The target was holo-[acyl-carrier-protein] synthase from bacteria.

Target sequence: MILGIGIDLVELNRIKELINERFINRILSLEEQLIYKGITNDKVKLSFVGGRFAAKEAIFKAISKGDGSANYTDFSILNDENGKPYVSSKYIENKTIHITITHTDAYAMSYCVIEQN

Starting nanobody, numbered sequentially along the chain: EVQLVESGGGLVQPGRSLTLSCAASGFTVSSSFMGWYRQAPGKQRELVAAIGGGITLYIDSVRGRFTISRDNAKNSIYLQMNSLRPEDTALYYCARIEITEDYTFTPNYWGQGTQVTVSS

Co-folded model of the target and the binder:
């Protein structure tokens, strides 16, 4: 059963202006920060942060319960061995969060579907 | 030539502690991303803990019990394992990690492994 859907589109130039230590600590989980610190290409770093921000915005739009208590860092968006994004979170029980992320040079977008297990 | 040599494994009773060591050569640990992985019998190799970029990371099952650390003078990393449980039984590997453009942890060099057995 689909419990919610969400989509978000962000401008990467706006994300570039927002990036600093405080922003990264607020948006990225520790797992995501470790990945971020290991990326050397600035364009790839920006796409990573923009994509994760869009994904977390999409997740919050899809959540119908507990929306006031979750932080961005409660969700880790990681990649499997095939490069496919997935969500790791202690916030979700008996639910599956499906996430997809795409970007251009100028935008990042993410779509989220939450379903009951 | 990159080499990683683990040591410190053994047979211990539940609740006891062990410290694993990984000596690195051919590169500088302090400027690298490093991890401890483990492989239990019949299981896939899994990340246990990672260190790099001023950050340490642990999987949930070991958080609060295991501590990854680094000694730059010895070019080594360590895994302090406290409150050991039977499910911690595994072959433990040290690895150097690369973060790839698909945002994954990709171990590109491995040690030979050191066995940890937790048995009553």
């Amino acid at each position: 059963m689909i419990l919610g859907i969400g989509i978000d589109l962000v401008e990467l130039n706006r994300i570039k202006e927002l990036i600093n230590e405080r922003f990264i600590n607020r948006i990225l989980s520790l797992e995501e920060q470790l990945i971020y610190k290991g990326i050397t290409n600035d364009k790839v770093k920006l796409s990573f942060v923009g994509g994760r921000f869009a994904a977390k915005e999409a997740i919050f739009k899809a959540i119908s319960k507990g929306d006031g208590s979750a932080n961005y860092t409660d969700f880790s968006i990681l990649n499997d061995e095939n490069g496919k994004p997935y969500v790791s979170s202690k916030y979700i029980e008996n639910k599956t969060i499906h996430i997809t992320i795409t970007h251009t040079d100028a935008y990042a977008m993410s779509y989220c579907v939450i379903e009951q297990n | 030539e990159v080499q990683l040599v683990e040591s410190g494994g053994g047979l211990v009773q539940p609740g006891r502690s062990l410290t694993l060591s990984c000596a690195a050569s051919g590169f500088t640990v302090s400027s690298s991303f490093m991890g401890w992985y483990r492989q239990a019998p019949g299981k896939q190799r899994e990340l246990v803990a990672a260190i790099g970029g001023g950050i340490t990371l642990y999987i949930d099952s070991v958080r609060g019990r295991f501590t990854i650390s680094r000694d730059n003078a010895k070019n080594s990393i360590y895994l302090q394992m406290n409150s050991l449980r039977p499910e911690d039984t595994a072959l433990y590997y040290c690895a150097r990690i690369e973060i790839t453009e698909d945002y994954t942890f990709t171990p590109n060099y491995w040690g030979q492994g050191t066995q940890v057995t937790v048995s009553s």

All structures and binding outcomes here are predictions from a modeled interface, not measurements.

The first design changed the binder's Gly53 to Glu in CDR2 and Ile99 to Leu in CDR3. Neither old residue had assignable contacts, because the parent, here the starting nanobody, had no reliable placement on the target. The pair ranked lower and was dropped. Its position was also uncertain, leaving the loss unexplained.

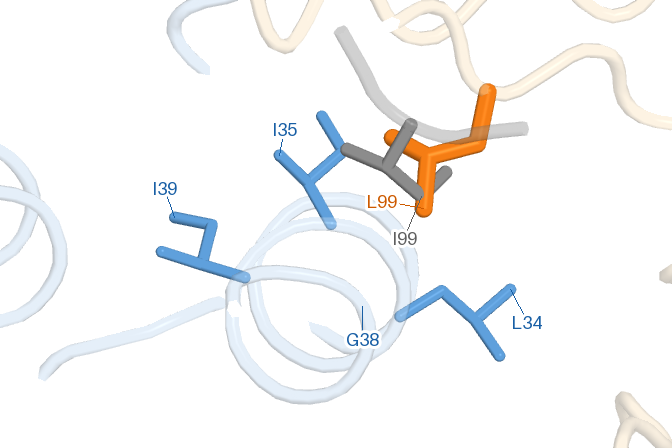
Ile99 to Leu, with the old side chain in gray, the new one in orange, and target residues Leu34, Ile35, Gly38 and Ile39 in blue. Dashes in these pictures mark polar contacts in a single prediction; only those that persist from model to model count as bonds in the text.

The second design changed Leu57 to His in CDR2 and Tyr103 to Thr in CDR3, both without known partners. Together they were predicted to diminish binding. Both reduced nonpolar surface, but no dependable complex emerged to show whether that mattered.

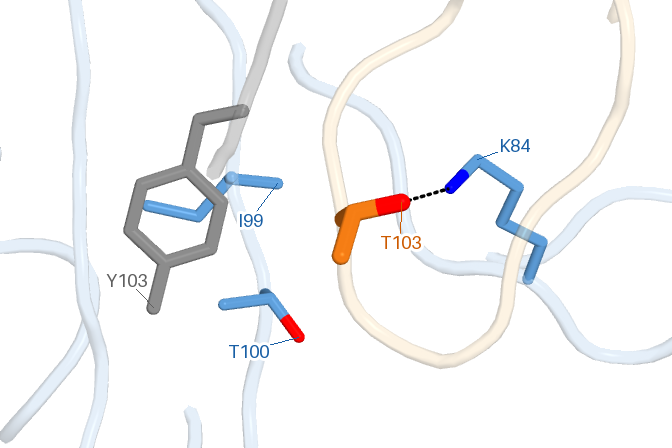
Tyr103 to Thr near target Lys84, Ile99 and Thr100, with the parent laid onto the new pose.

Ile99 to Phe and Asp102 to Tyr put aromatic rings at two CDR3 positions whose contacts were undefined. This design ranked below the parent. The added rings were not enough to settle the nanobody on a site.

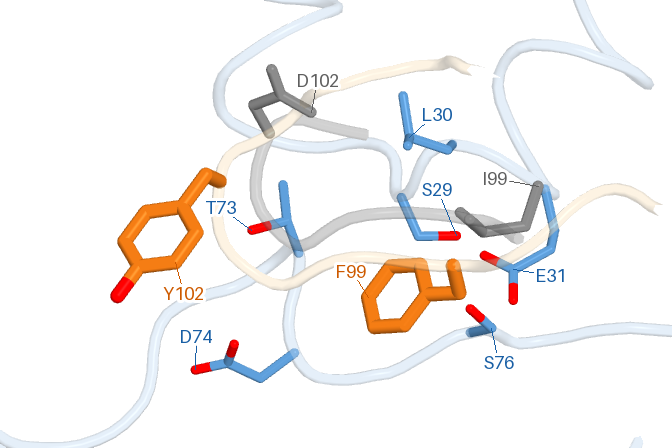
Ile99 to Phe and Asp102 to Tyr near target Ser29, Leu30, Glu31 and Asp74, with the parent laid onto the new pose.

Tyr103 to Phe, made alone, removed a hydroxyl from a residue that still had no established partner. The change was predicted to be harmful. With neither version securely placed, the cost could not be traced to any interaction.

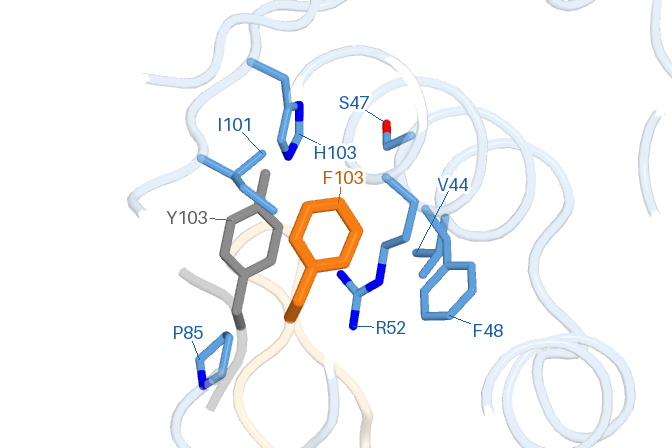
Tyr103 to Phe near target Val44, Ser47, Phe48 and Arg52, with the parent laid onto the new pose.

Next, Phe33 to Thr in CDR1 was combined with Tyr103 to His, replacing two aromatic residues of unknown role with more polar ones. The result ranked lower. Its binding mode was unresolved, and the two effects could not be separated.

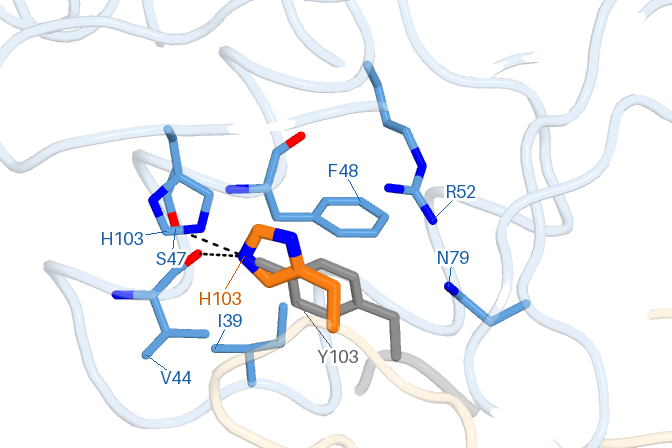
Tyr103 to His beside target Ile39, Val44, Phe48 and Asn79.

Gly53 to Thr gave a branched side chain to a CDR2 position with no defined contacts. This was predicted to diminish binding. Both replacements of Gly53 had now appeared in poorer designs, so the loop may have needed glycine's backbone freedom, although no trustworthy pose supported that inference.

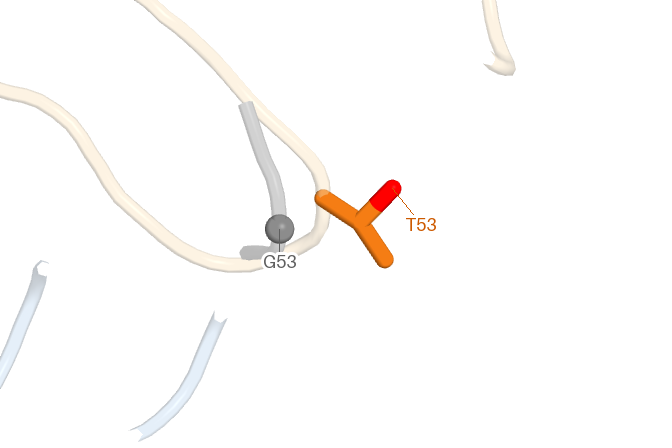
Gly53 to Thr, with the parent laid onto the new pose and no target residue close enough to be drawn.

Ile99 to Val and Tyr103 to Phe each trimmed one small group from CDR3 of the still unplaced parent. The combination was predicted to be harmful. It offered no reliable contacts to interpret, and the starting nanobody remained the parent.

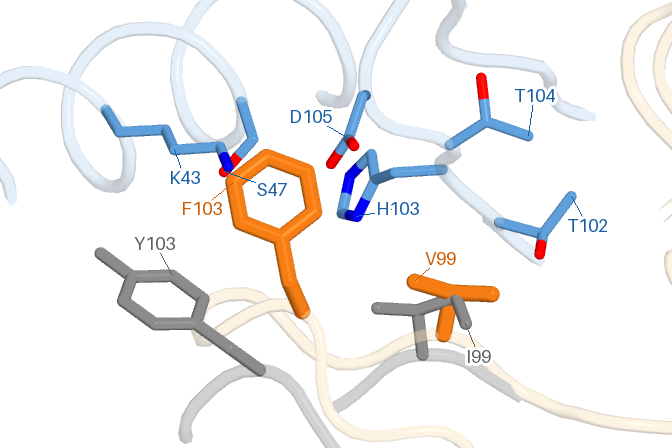
Ile99 to Val and Tyr103 to Phe near target Lys43, Ser47, Thr102 and His103, with the parent laid onto the new pose.

Leu57 to Phe in CDR2 came with Thr104 to Arg in CDR3, again at positions without assignable partners. This design ranked far higher and became the parent. The nanobody now adopted a credible pose, with Phe57 against Glu31 in a target helix. Arg104 lay along target Asn79, Asp80 and Glu81 and hydrogen-bonded to the backbone of Asn79 and Asp80. Arginine's long reach and hydrogen-bond donors suit exposed backbone carbonyls, so it plausibly anchored the loop, though the gain belonged to the two changes together.

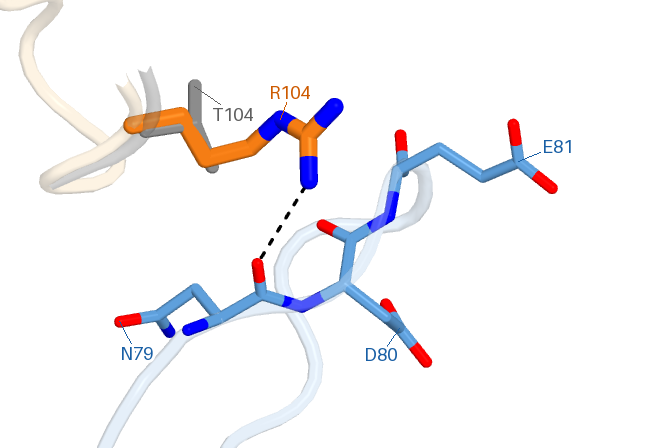
Thr104 to Arg beside target Asn79, Asp80 and Glu81.

On this parent, Ile55 to Arg in CDR2 was paired with Glu101 to Ser in CDR3. Ile55 had rested against target Gln33, Leu34 and Lys37, whereas Glu101 only grazed Val44. The changes were predicted to diminish binding sharply, and the defined pose was lost. Replacing a hydrophobic contact with a positive charge near Lys37 was a likely cause, but the loss of Glu101 could also have contributed.

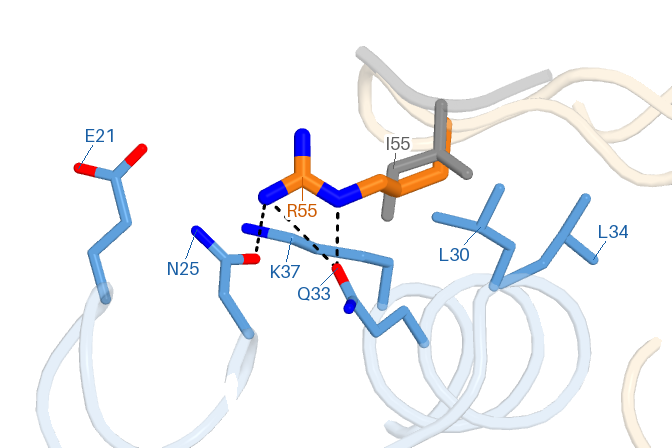
Ile55 to Arg beside target Leu30, Gln33, Leu34 and Lys37.

Another design changed Gly52 to Leu in CDR2 and Ile99 to Val. Gly52 had made only glancing contact with target Leu34, while Ile99 sat against Ile35 and Gly38. The pair was predicted to boost binding, and both changes were carried forward. Leu52 reached target Lys37, and Val99 kept the partners of isoleucine. Nearby, the binder's Phe57 gained contact with Leu34, while its Phe33 lost Lys37 and Gly38. Leucine may have covered the helix where glycine had left a gap, but its share of the gain was not isolated.

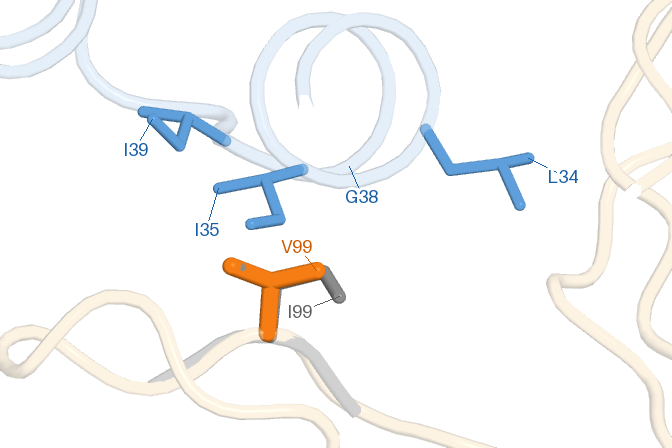
Ile99 to Val beside target Leu34, Ile35, Gly38 and Ile39.

Arg104 to Asn shortened and neutralized the residue that lay along target Asn79 to Glu81 and bonded to the backbone there. The design ranked far below the parent and could no longer be placed with confidence. This single change showed how much the modeled complex depended on Arg104. Asparagine can also donate hydrogen bonds, but it was probably too short to reach the same backbone.

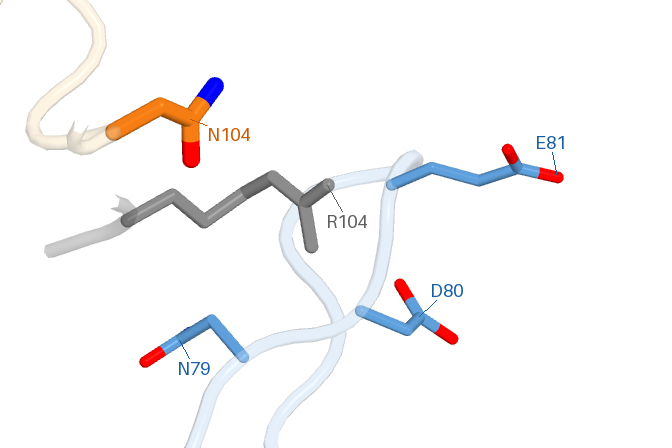
Arg104 to Asn near target Asn79, Asp80 and Glu81, with the variant laid onto the parent's pose.

Phe33 to Ile and Leu52 to Pro altered the residues touching target Leu34 and Lys37, respectively. Together they were predicted to be very harmful, and no convincing pose remained. Losing the ring may have loosened the packing at Leu34, or proline may have distorted CDR2 by restricting its backbone. The design did not distinguish these explanations.

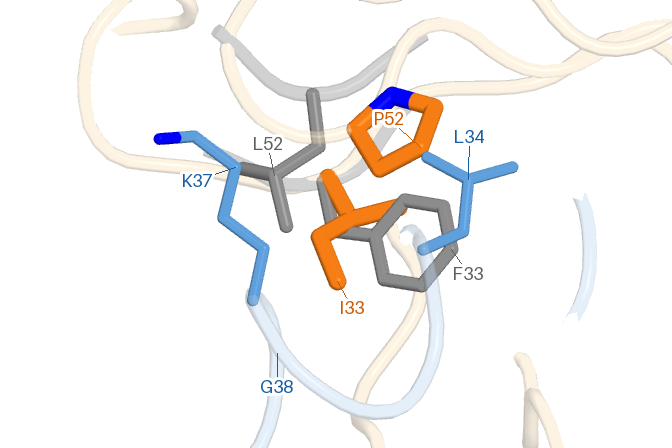
Phe33 to Ile and Leu52 to Pro near target Leu34, Lys37 and Gly38, with the variant laid onto the parent's pose.

Within CDR3, Val99 to Leu was tried with Arg104 to Phe. Valine had contacted target Ile35 and Gly38, and arginine the stretch from Asn79 to Glu81. This design ranked much lower, and its placement became uncertain. A phenylalanine side chain cannot replace arginine's hydrogen bonds, and losing arginine had already been enough to undo the pose, so little could be concluded about Leu99.

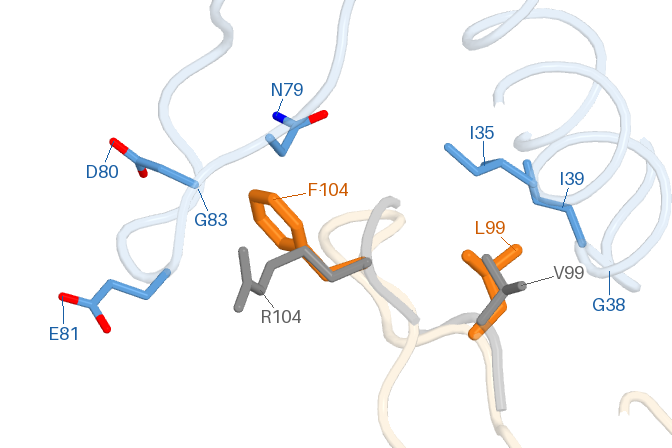
Val99 to Leu and Arg104 to Phe near target Ile35, Gly38, Asn79, Asp80 and Glu81, with the variant laid onto the parent's pose.

Tyr103 to Phe then recurred in a parent where the tyrosine nestled among target Ile35, Ile39, Val44, Phe48 and Asn79. Here it was predicted to be harmless, ranking about level with the parent, which kept its tyrosine. Phenylalanine retained the hydrophobic partners and lost only Asn79, suggesting that the ring did most of the work. The same change had ranked lower in the starting nanobody, so its effect depended on the surrounding sequence.

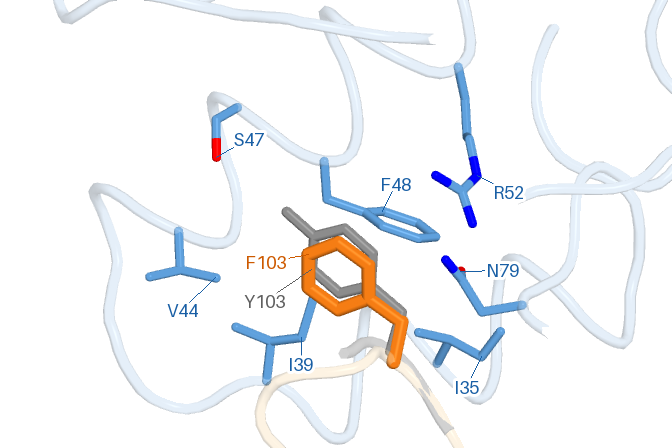
Tyr103 to Phe among target Ile35, Ile39, Val44, Phe48 and Asn79.

Leu52 to Tyr enlarged the CDR2 side chain that leaned on target Lys37. The change was predicted to be helpful and was kept. Tyr52 touched the same lysine, so no new partner accounted for the gain. A flat aromatic ring may have covered lysine's hydrocarbon stem better, or interacted favorably with its positive charge.

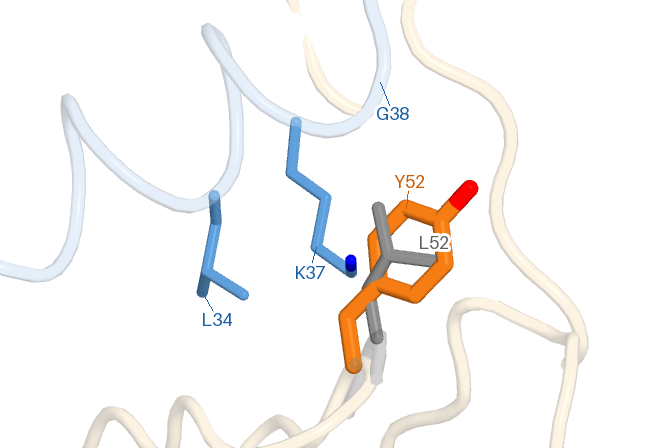
Leu52 to Tyr beside target Leu34, Lys37 and Gly38.

Ile55 to Leu moved the branch point of a side chain that, in this parent, touched target Gln33 and Leu34. The design ranked far lower and was discarded. Leucine kept both partners and added Lys37, so the contacts did not explain the drop. Isoleucine's branching close to the backbone may have suited the local packing or the shape of the loop.

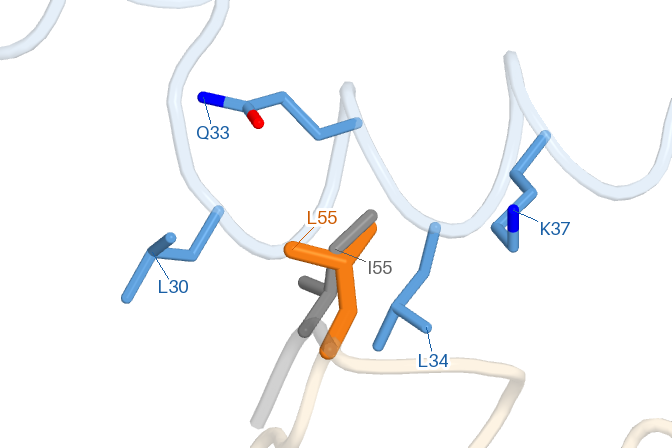
Ile55 to Leu beside target Leu30, Gln33, Leu34 and Lys37.

The best design overall combined Gly52 to Tyr, Leu57 to Phe, Ile99 to Val and Thr104 to Arg. It ranked far above the starting nanobody, and its interface was predicted with moderate confidence.

Its sequence: EVQLVESGGGLVQPGRSLTLSCAASGFTVSSSFMGWYRQAPGKQRELVAAIYGGITFYIDSVRGRFTISRDNAKNSIYLQMNSLRPEDTALYYCARIEVTEDYRFTPNYWGQGTQVTVSS

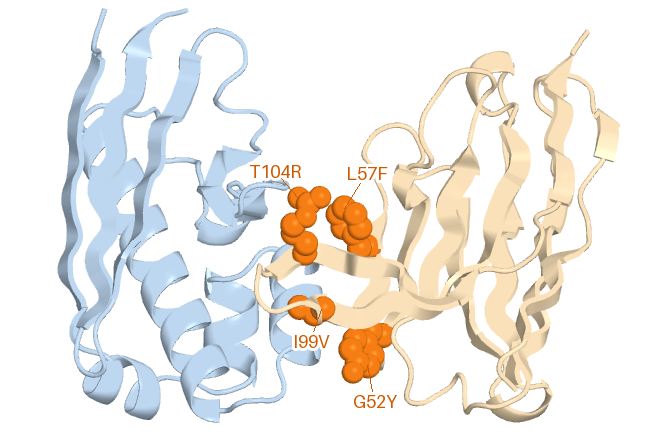
The whole final complex, with the target in pale blue, the binder in pale orange, and the side chains that differ from the start as orange spheres.

The predictions favored a binder that covered the target's helical face from Glu31 to Gly38 while holding the backbone at Asn79 and Asp80. In CDR3, this called for arginine at 104, and both designs that replaced it lost their pose. An aromatic ring at 103, either tyrosine or phenylalanine, suited the target's hydrophobic patch of Ile35, Ile39, Val44 and Phe48. A compact, branched residue at 99, valine or isoleucine, fitted against Ile35 and Gly38, although that position was never changed alone.

Along the helix, the favored binder residues were tyrosine at 52 against Lys37, isoleucine at 55 against Gln33 and Leu34, and phenylalanine at 57 against Glu31 and Leu34. The binder's Phe33 also met Leu34, and its Phe105, which was never varied, covered Glu31, Leu34 and Ile35.

The predictions argued most clearly against replacing Arg104 or Ile55, where even leucine was costly. Proline at 52, loss of the ring at 33 and a positive charge at 55 were also disfavored, with less certainty because each was tried only alongside another change.